# Designing a nanobody against a DUF6894 protein

The target is a DUF6894 domain-containing protein from *Methylobacterium oxalidis*.

Target sequence: MIHLPGAWLPEDSPASRPMPQFFFHLRTLQGLDADDIGLELADAETAYLCAYEAIPTMSADYVQQAHDPRQFEFEITDKVGRVLFELPFTEALEHRPTGRLLRR

Starting nanobody, numbered sequentially along the chain: QVQLQESGGGLVQPGGSLRLSCAASGSIFSSDVMGWYRQAPGKQREPVAISTSSGSTVYAEPVKGRFTISRDNAQNKVYLQMNSLKPEDTAVYYCWLYNFRTSESSWGQGTQVTVSS

Predicted starting complex, target first:
């Protein structure tokens, strides 16, 4: 009993197989610029990381076009449209709320 | 438009190593994500290793500790160093690039990796 191999977690079973898809909708002052293509990634944390790290470079491009990226956000959803994260560009551009970390 | 060209695939014995290279050309942005996917016979394509725009790396669980992705932004290249290769690593490996502005993936033609004794 004690030496049995650990059971796979049922919801994480390789038998379910289709890689998860994530959609990176961009909300701007003009409205929602929807991602209708999606991206297959291993998990939602990877999707968040990819979007978070893209923001500074995308924001520089928007500033060159005379837009204000501080008013933008990613809305990251799964395939059925369930919102997994709302990621304001300010989170990546102005992130470092040191006070919150110190209160731990 | 983005074009991706892989090289470095081949036949190798278990425990061996290979280094895959991918050259990207066309409309490349520093916010793009690059990486490697693979497809084994009879299976769906799966992510292997991803390099984010700021150089963070994400690996599929079966390859952690054995594969290393690296990226040369000046030359628009991405590499996959594959060590301690196993027969289950046998697949066509695809270079991949994701453009956050257009939500488009670009794919290379693939390079075959075969791990066999």
């Amino acid at each position: 009993m004690i030496h049995l191999p650990g059971a796979w977690l049922p919801e994480d079973s390789p038998a379910s197989r289709p890689m998860p898809q994530f959609f990176f909708h961009l909300r701007t002052l003009q409205g929602l610029d929807a991602d209708d293509i999606g991206l297959e990634l291993a998990d939602a944390e990877t999707a968040y990381l990819c979007a978070y790290e893209a923001i500074p470079t995308m924001s520089a491009d928007y500033v060159q076009q005379a837009h204000d990226p501080r008013q933008f956000e990613f809305e990251i959803t799964d395939k059925v449209g369930r919102v997994l994260f709302e990621l304001p560009f300010t989170e990546a551009l102005e992130h470092r709320p040191t006070g919150r970390l110190l209160r731990r | 438009q983005v074009q991706l060209q892989e090289s470095g695939g081949g036949l190798v014995q278990p425990g061996g190593s290979l280094r895959l290279s991918c050259a990207a050309s066309g409309s490349i942005f520093s916010s793009d994500v690059m990486g490697w996917y693979r497809q084994a016979p009879g299976k769906q394509r799966e992510p292997v290793a991803i390099s984010t725009s700021s150089g963070s790396t994400v690996y599929a669980e079966p390859v952690k500790g054995r594969f290393t992705i690296s990226r040369d932004n000046a030359q628009n290249k991405v590499y996959l160093q594959m060590n301690s290769l196993k027969p289950e690593d046998t697949a066509v490996y695809y270079c991949w690039l994701y453009n956050f502005r257009t939500s488009e993936s670009s794919w290379g033609q693939g390079t075959q990796v075969t791990v066999s004794s």

All structures and binding outcomes here are computed predictions, and none comes from an assay.

## 1. p.Tyr98Arg

Binder Tyr98, in CDR3, packs against target Leu39. The variant is predicted to lower affinity, so the starting design remains the incumbent, the best design so far. Arginine keeps the Leu39 contact, forms a salt bridge with target Asp35 and hydrogen-bonds to the backbone of Gly38. These additions apparently do not make up for the aromatic ring.

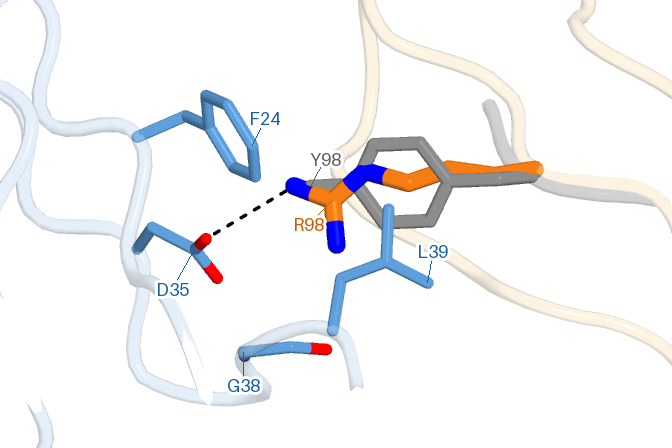
Binder p.Tyr98Arg beside target Phe24, Asp35, Gly38 and Leu39, with the old side chain gray, the new one orange and target residues blue. Dashes in these pictures mark polar contacts in a single prediction; the text follows the consensus of the predictions, so the two can differ.

## 2. p.Thr52Asp + p.Glu104Ile

In CDR2, Thr52 packs against target Leu49 and Cys50 and hydrogen-bonds to Glu53. In CDR3, Glu104 only grazes target Ile37. The pair is probably a much worse binder, by prediction, and is dropped. No reliable docking arrangement emerges. An aspartate beside Glu53 could cause repulsion, but neither mutation is tested alone.

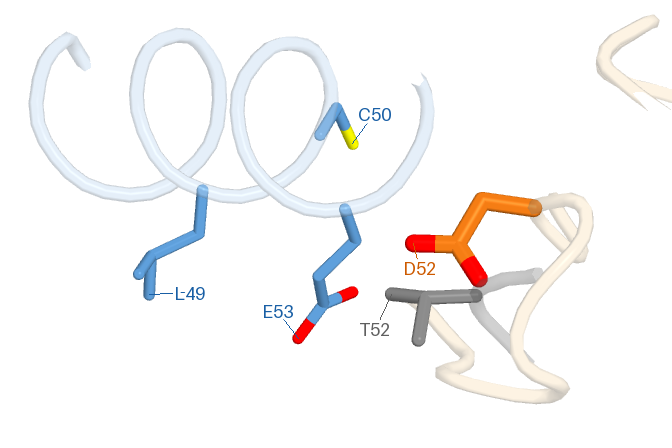
Binder p.Thr52Asp with target Leu49, Cys50 and Glu53.

## 3. p.Ser54Asn + p.Tyr98Asp

Ser54, in CDR2, touches and hydrogen-bonds to target Glu53, while Tyr98 rests on target Leu39. This variant behaves in the model as a severely compromised binder, and its placement is uncertain. It may suffer from a disturbed hydrogen bond, from an acid replacing a ring near target Asp35, or from both.

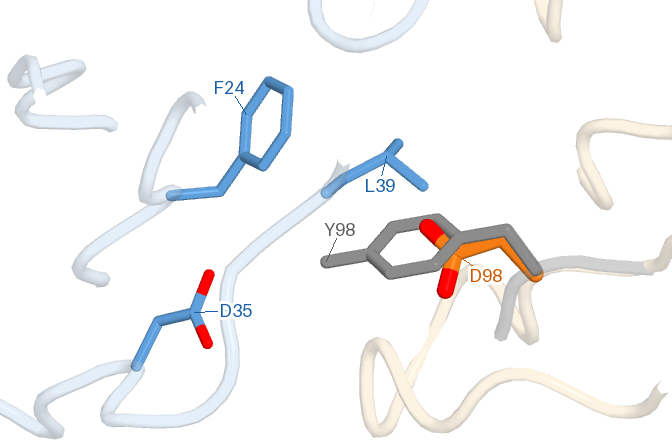
Binder p.Tyr98Asp, overlaid on the incumbent's pose, with target Phe24, Asp35 and Leu39.

## 4. p.Ser54Asp

Here Ser54, a hydrogen-bond partner of target Glu53, changes alone. Predicted binding deteriorates sharply against the incumbent, and the model cannot place the nanobody with confidence. A serine hydroxyl can donate a hydrogen bond to a carboxylate. Aspartate normally cannot, and it brings a like charge, which probably explains the loss.

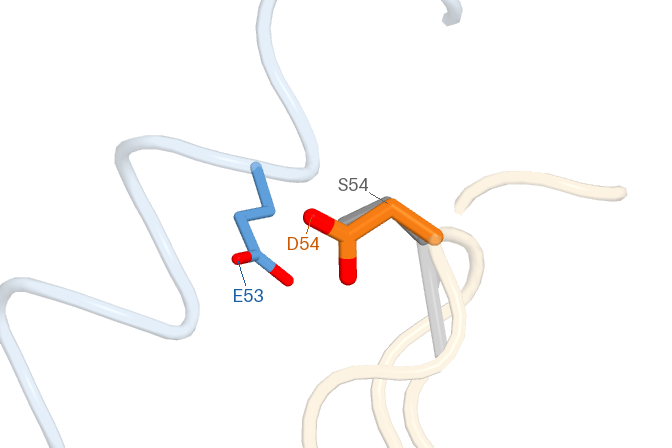
Binder p.Ser54Asp, overlaid on the incumbent's pose, with target Glu53.

## 5. p.Phe100Leu

Phe100, in CDR3, sits in a hydrophobic pocket formed by target Phe24, Cys50, Ala51, Ala54, Met58 and Phe74. The mutation is predicted to lower affinity greatly, leaving no trustworthy pose to inspect. Leucine is also hydrophobic, but it is smaller and lacks a flat ring, so it likely fills the pocket poorly.

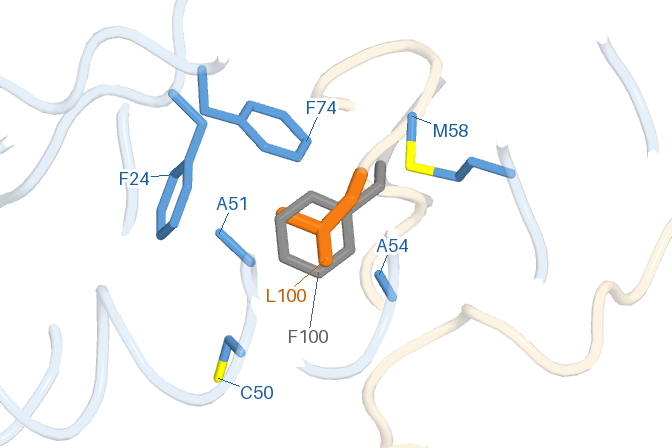
Binder p.Phe100Leu with target Phe24, Cys50, Ala51, Ala54, Met58 and Phe74.

## 6. p.Trp96Met + p.Ser105Phe

Both CDR3 residues lie by target Leu39: Trp96 packs against it, and Ser105 just brushes it. The prediction is for a far weaker binder, so the starting design stays. The complex is too uncertain to yield contacts. Removing tryptophan's broad surface could be responsible, as could crowding by the new phenylalanine.

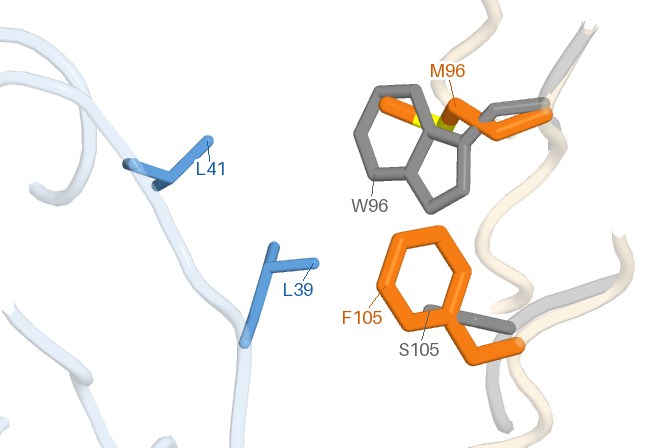
Binder p.Trp96Met + p.Ser105Phe, overlaid on the incumbent's pose, with target Leu39 and Leu41.

## 7. p.Ser103His

Ser103, in CDR3, lies against Asp35 in a target loop. The variant is modelled as a greatly improved binder and becomes the incumbent. Histidine touches the same Asp35, so the contacts alone do not explain the gain. Its larger, polar ring plausibly complements this acidic loop better than serine does.

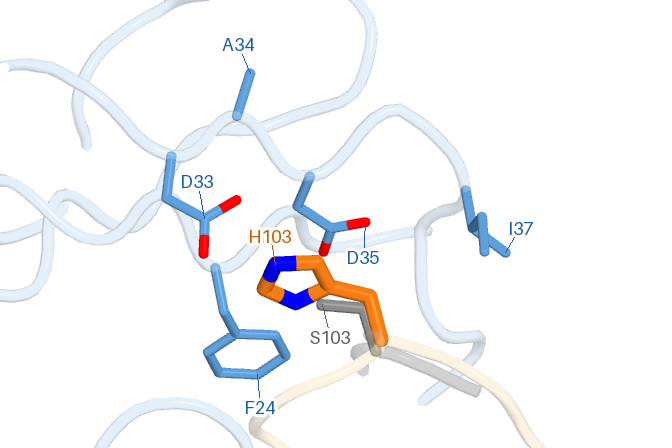
Binder p.Ser103His with target Phe24, Asp33, Ala34, Asp35 and Ile37.

## 8. p.Phe100Leu

With His103 in place, leucine again replaces the binder phenylalanine that fills the target's hydrophobic pocket. Computed binding falls below the incumbent's, and Phe100 stays. Leucine reaches only target Phe24, giving up Cys50, Ala51, Ala54, Met58 and Phe74.

The surrounding interface shifts too: binder Pro47 and Val58 gain contacts with target Glu40 and Met19, respectively, while binder Val33 and Thr52 lose some packing. An underfilled pocket remains the likeliest explanation.

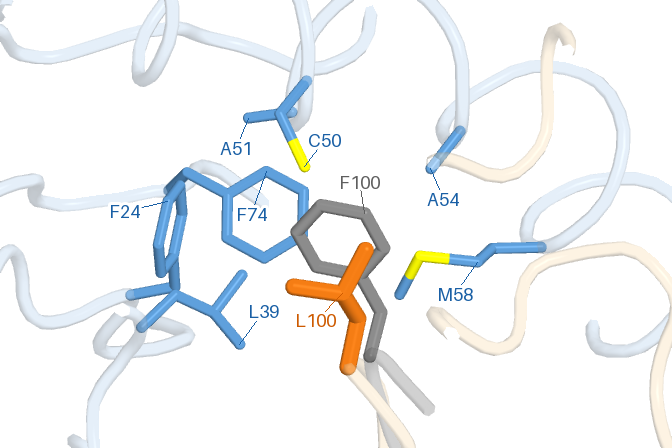
Binder p.Phe100Leu with target Phe24, Leu39, Cys50, Ala51, Ala54, Met58 and Phe74.

## 9. p.Ser56Ala

Ser56 is another CDR2 residue hydrogen-bonded to target Glu53. The mutation is predicted to lower affinity and is not kept. Alanine still touches Glu53 but has no hydroxyl to offer, and binder Thr52 also loses its bond to that glutamate. Leaving the carboxylate with fewer partners probably accounts for the cost.

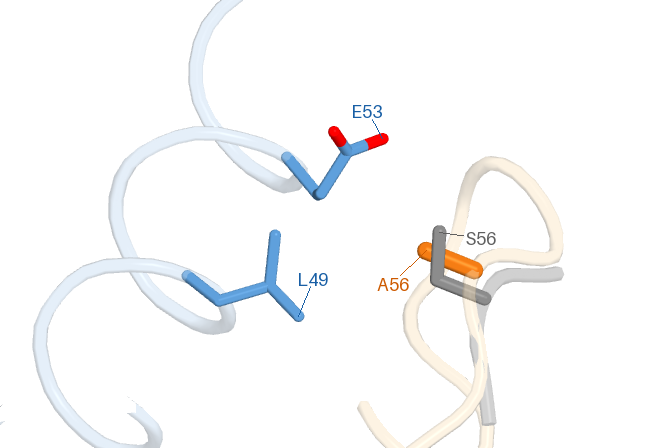
Binder p.Ser56Ala with target Leu49 and Glu53.

## 10. p.Val33Asn

Val33, in CDR1, packs against target Cys50. The change is probably neutral for predicted binding, so the incumbent keeps valine. Asparagine preserves the contact, although binder Thr52 slips away from target Leu49. This position seems to tolerate a polar side chain of similar size.

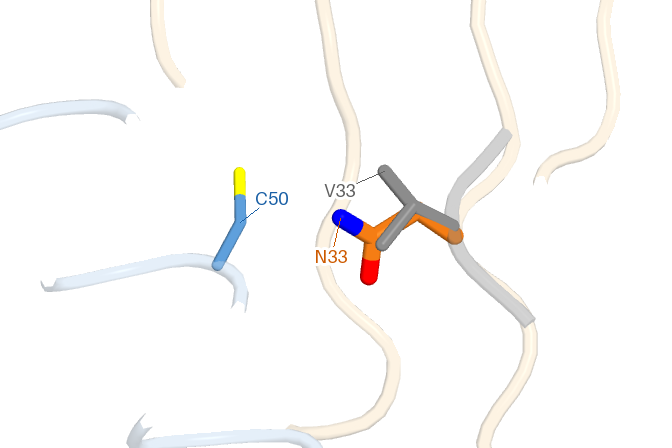
Binder p.Val33Asn with target Cys50.

## 11. p.Arg101Leu

Arg101, in CDR3, forms a salt bridge with target Asp61 in the starting design, but in the incumbent it only skims Asp33, Met58 and Asp61. The variant is modelled as a compromised binder and is set aside. Leucine packs against target Met58 and Tyr62, while binder Tyr98 loses contact with target Phe24. A purely hydrophobic side chain may be a poor neighbour for the acidic residues here.

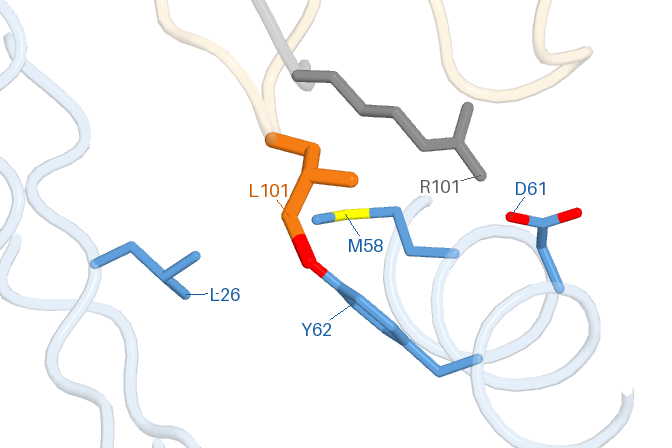
Binder p.Arg101Leu with target Leu26, Met58, Asp61 and Tyr62.

## 12. p.Ser31Arg

Ser31, in CDR1, rests against target Thr57. Predicted binding deteriorates relative to the incumbent, and serine is retained. Yet the arginine forms a salt bridge with target Asp61, binder Arg101 gains a hydrogen bond to target Gln65, and binder His103 gains one to the target's Asp33 backbone.

These contacts do not explain the decline. Losing the Thr57 packing, or immobilizing and desolvating a long charged side chain, may outweigh them.

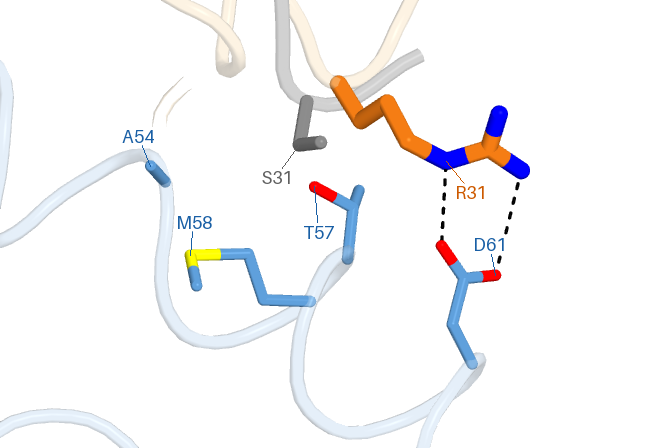
Binder p.Ser31Arg with target Ala54, Thr57, Met58 and Asp61.

## 13. p.Val58Tyr

Binder Val58, in CDR2, packs against Thr46 on a target helix. The mutation is predicted to enhance affinity and joins His103 in the new incumbent. Tyrosine spans target Thr46 and Cys50, and covering more of the helix plausibly helps.

Other contacts adjust as well. Binder Tyr98 now packs against and hydrogen-bonds to target Asp35, and framework Tyr37 moves its hydrogen bond from the backbone of target Glu40 to the side chain. Binder Val33 loses target Cys50, and binder Thr52 loses target Leu49.

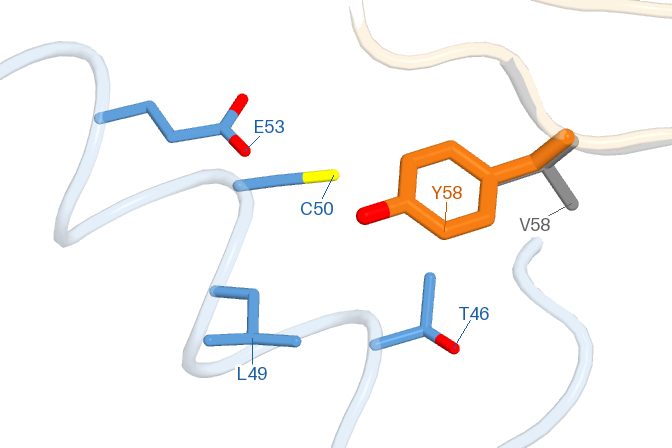
Binder p.Val58Tyr, with the earlier binder overlaid on the new pose, beside target Thr46, Leu49, Cys50 and Glu53.

## 14. p.Ser54Phe + p.Tyr98Phe

Ser54 hydrogen-bonds to target Glu53. Tyr98 now hydrogen-bonds to target Asp35 and packs against it, along with Phe24, Ile37, Gly38 and Leu39. The computed verdict is a much worse binder, and the pair is discarded.

Binder Phe54 merely touches Glu53, and binder Phe98 retains only packing with Asp35, Ile37 and Leu39. Binder Tyr37 also loses its bond to target Glu40, and binder His103 its contact with target His25. Each mutation removes a hydroxyl from a carboxylate partner, a likely cost, but their shares cannot be separated.

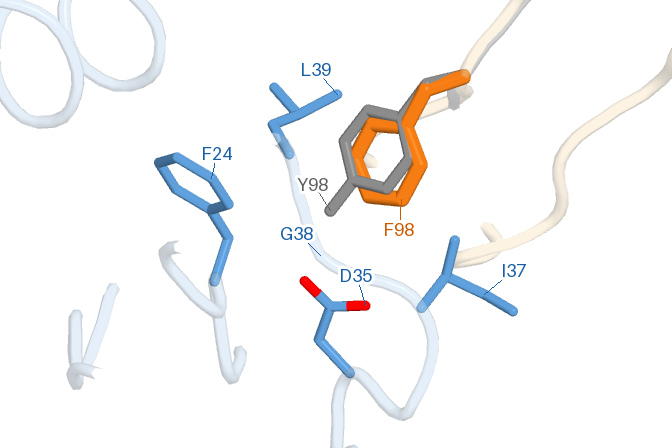
Binder p.Tyr98Phe with target Phe24, Asp35, Ile37, Gly38 and Leu39.

## 15. p.Phe100Trp

Phe100 occupies its target pocket, which now includes Leu39. In the model this variant binds about as well as the incumbent, which keeps its place. Tryptophan touches the same residues, while binder Thr52 loses its hydrogen bond to target Glu53. The pocket appears to accept a larger aromatic group without rewarding it.

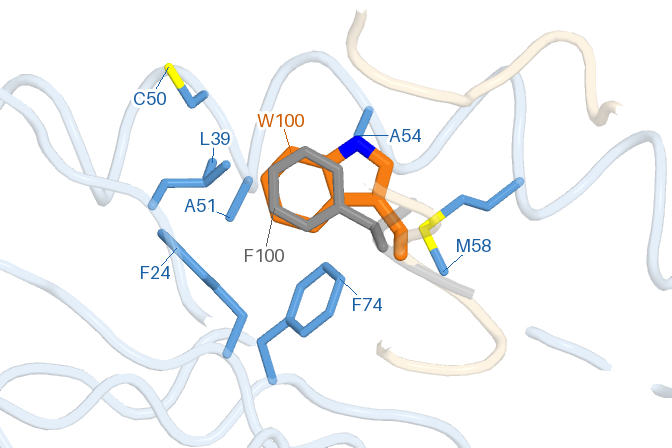
Binder p.Phe100Trp with target Phe24, Leu39, Cys50, Ala51, Ala54, Met58 and Phe74.

## 16. p.Phe100Tyr + p.Arg101His

Phe100 fills the hydrophobic pocket, and its neighbour Arg101 now lies against target Tyr62. Predicted binding improves over the incumbent, and both mutations are carried forward.

Binder Tyr100 keeps target Phe24, Ala54, Met58 and Phe74 but gives up Leu39, Cys50 and Ala51. Binder His101 packs against target Met58, Asp61 and Tyr62 and hydrogen-bonds to the last two. Binder Thr52 loses its bond to target Glu53. Histidine's mix of packing and polarity is an attractive explanation, but neither mutation is isolated, so the credit belongs to the pair.

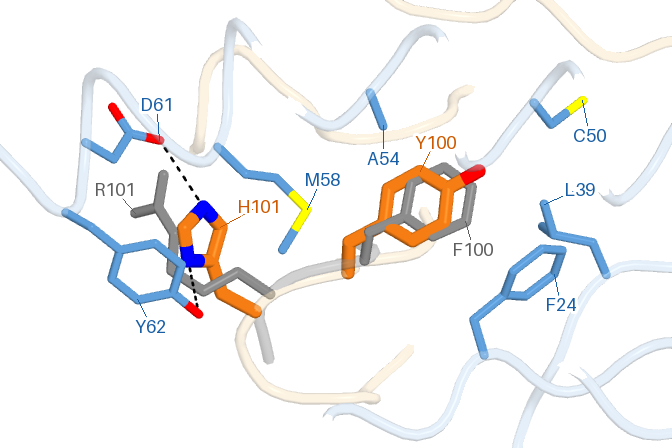
Binder p.Phe100Tyr + p.Arg101His with target Phe24, Leu39, Cys50, Ala54, Met58, Asp61 and Tyr62.

## 17. p.His103Phe

In this incumbent, binder His103 hydrogen-bonds to the backbone of target Phe24, Asp33 and Ala34, and packs against His25 and Asp33 through Asp35. The mutation is predicted to lower affinity sharply, so histidine stays.

Phenylalanine keeps that packing and extends it to target Phe24 and Leu26, but makes none of the hydrogen bonds. Binder His101 also loses its bond to target Tyr62. The site evidently values the ring's nitrogens as well as its shape.

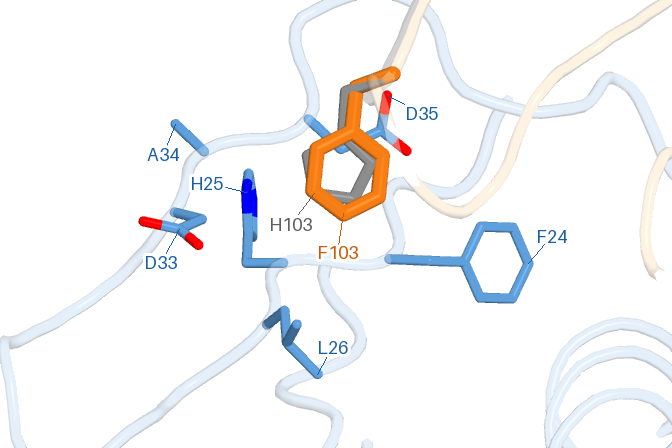
Binder p.His103Phe with target Phe24, His25, Leu26, Asp33, Ala34 and Asp35.

## The resulting design

The best design is variant 16, carrying p.Val58Tyr + p.Phe100Tyr + p.Arg101His + p.Ser103His. It is predicted to bind far better than the starting nanobody, and its interface is modelled with confidence.

Final sequence: QVQLQESGGGLVQPGGSLRLSCAASGSIFSSDVMGWYRQAPGKQREPVAISTSSGSTYYAEPVKGRFTISRDNAQNKVYLQMNSLKPEDTAVYYCWLYNYHTHESSWGQGTQVTVSS

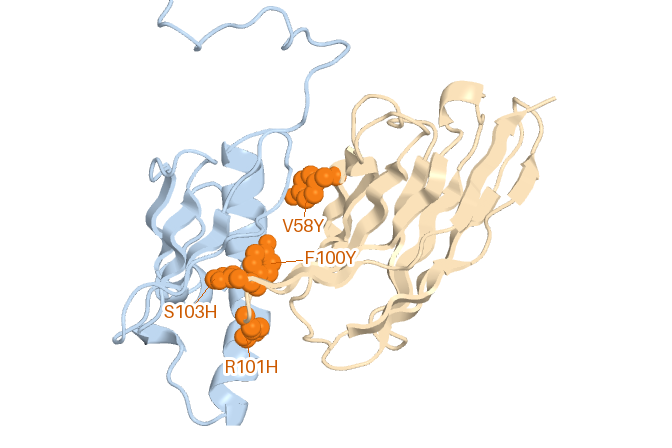
The whole final complex, with the target pale blue, the binder pale orange and side chains that differ from the start as orange spheres.

## What this target wants from a binder

The predictions favor an aromatic residue at binder position 100, in the pocket lined by target Phe24, Ala54, Met58 and Phe74. Phenylalanine, tryptophan and tyrosine all appear compatible, whereas leucine does not. They also favor tyrosine at binder position 58, over target Thr46 and Cys50. Binder Trp96 and Tyr98 cover target Leu39 and seem worth keeping, although only Tyr98 is ever changed alone.

Around this packing, the predictions favor compact hydrogen-bonding groups. Histidine at binder position 103 engages the target backbone and gives the largest single gain. Histidine at 101, introduced together with Tyr100, meets target Asp61 and Tyr62. Serines at binder positions 54 and 56 supply hydroxyls to target Glu53.

The changes to avoid, according to these models, are placing an acid beside target Glu53, trading polar partners for purely hydrophobic side chains, and assuming that a new salt bridge must help. Arginines at binder positions 31 and 98 each form one, and both lower predicted affinity.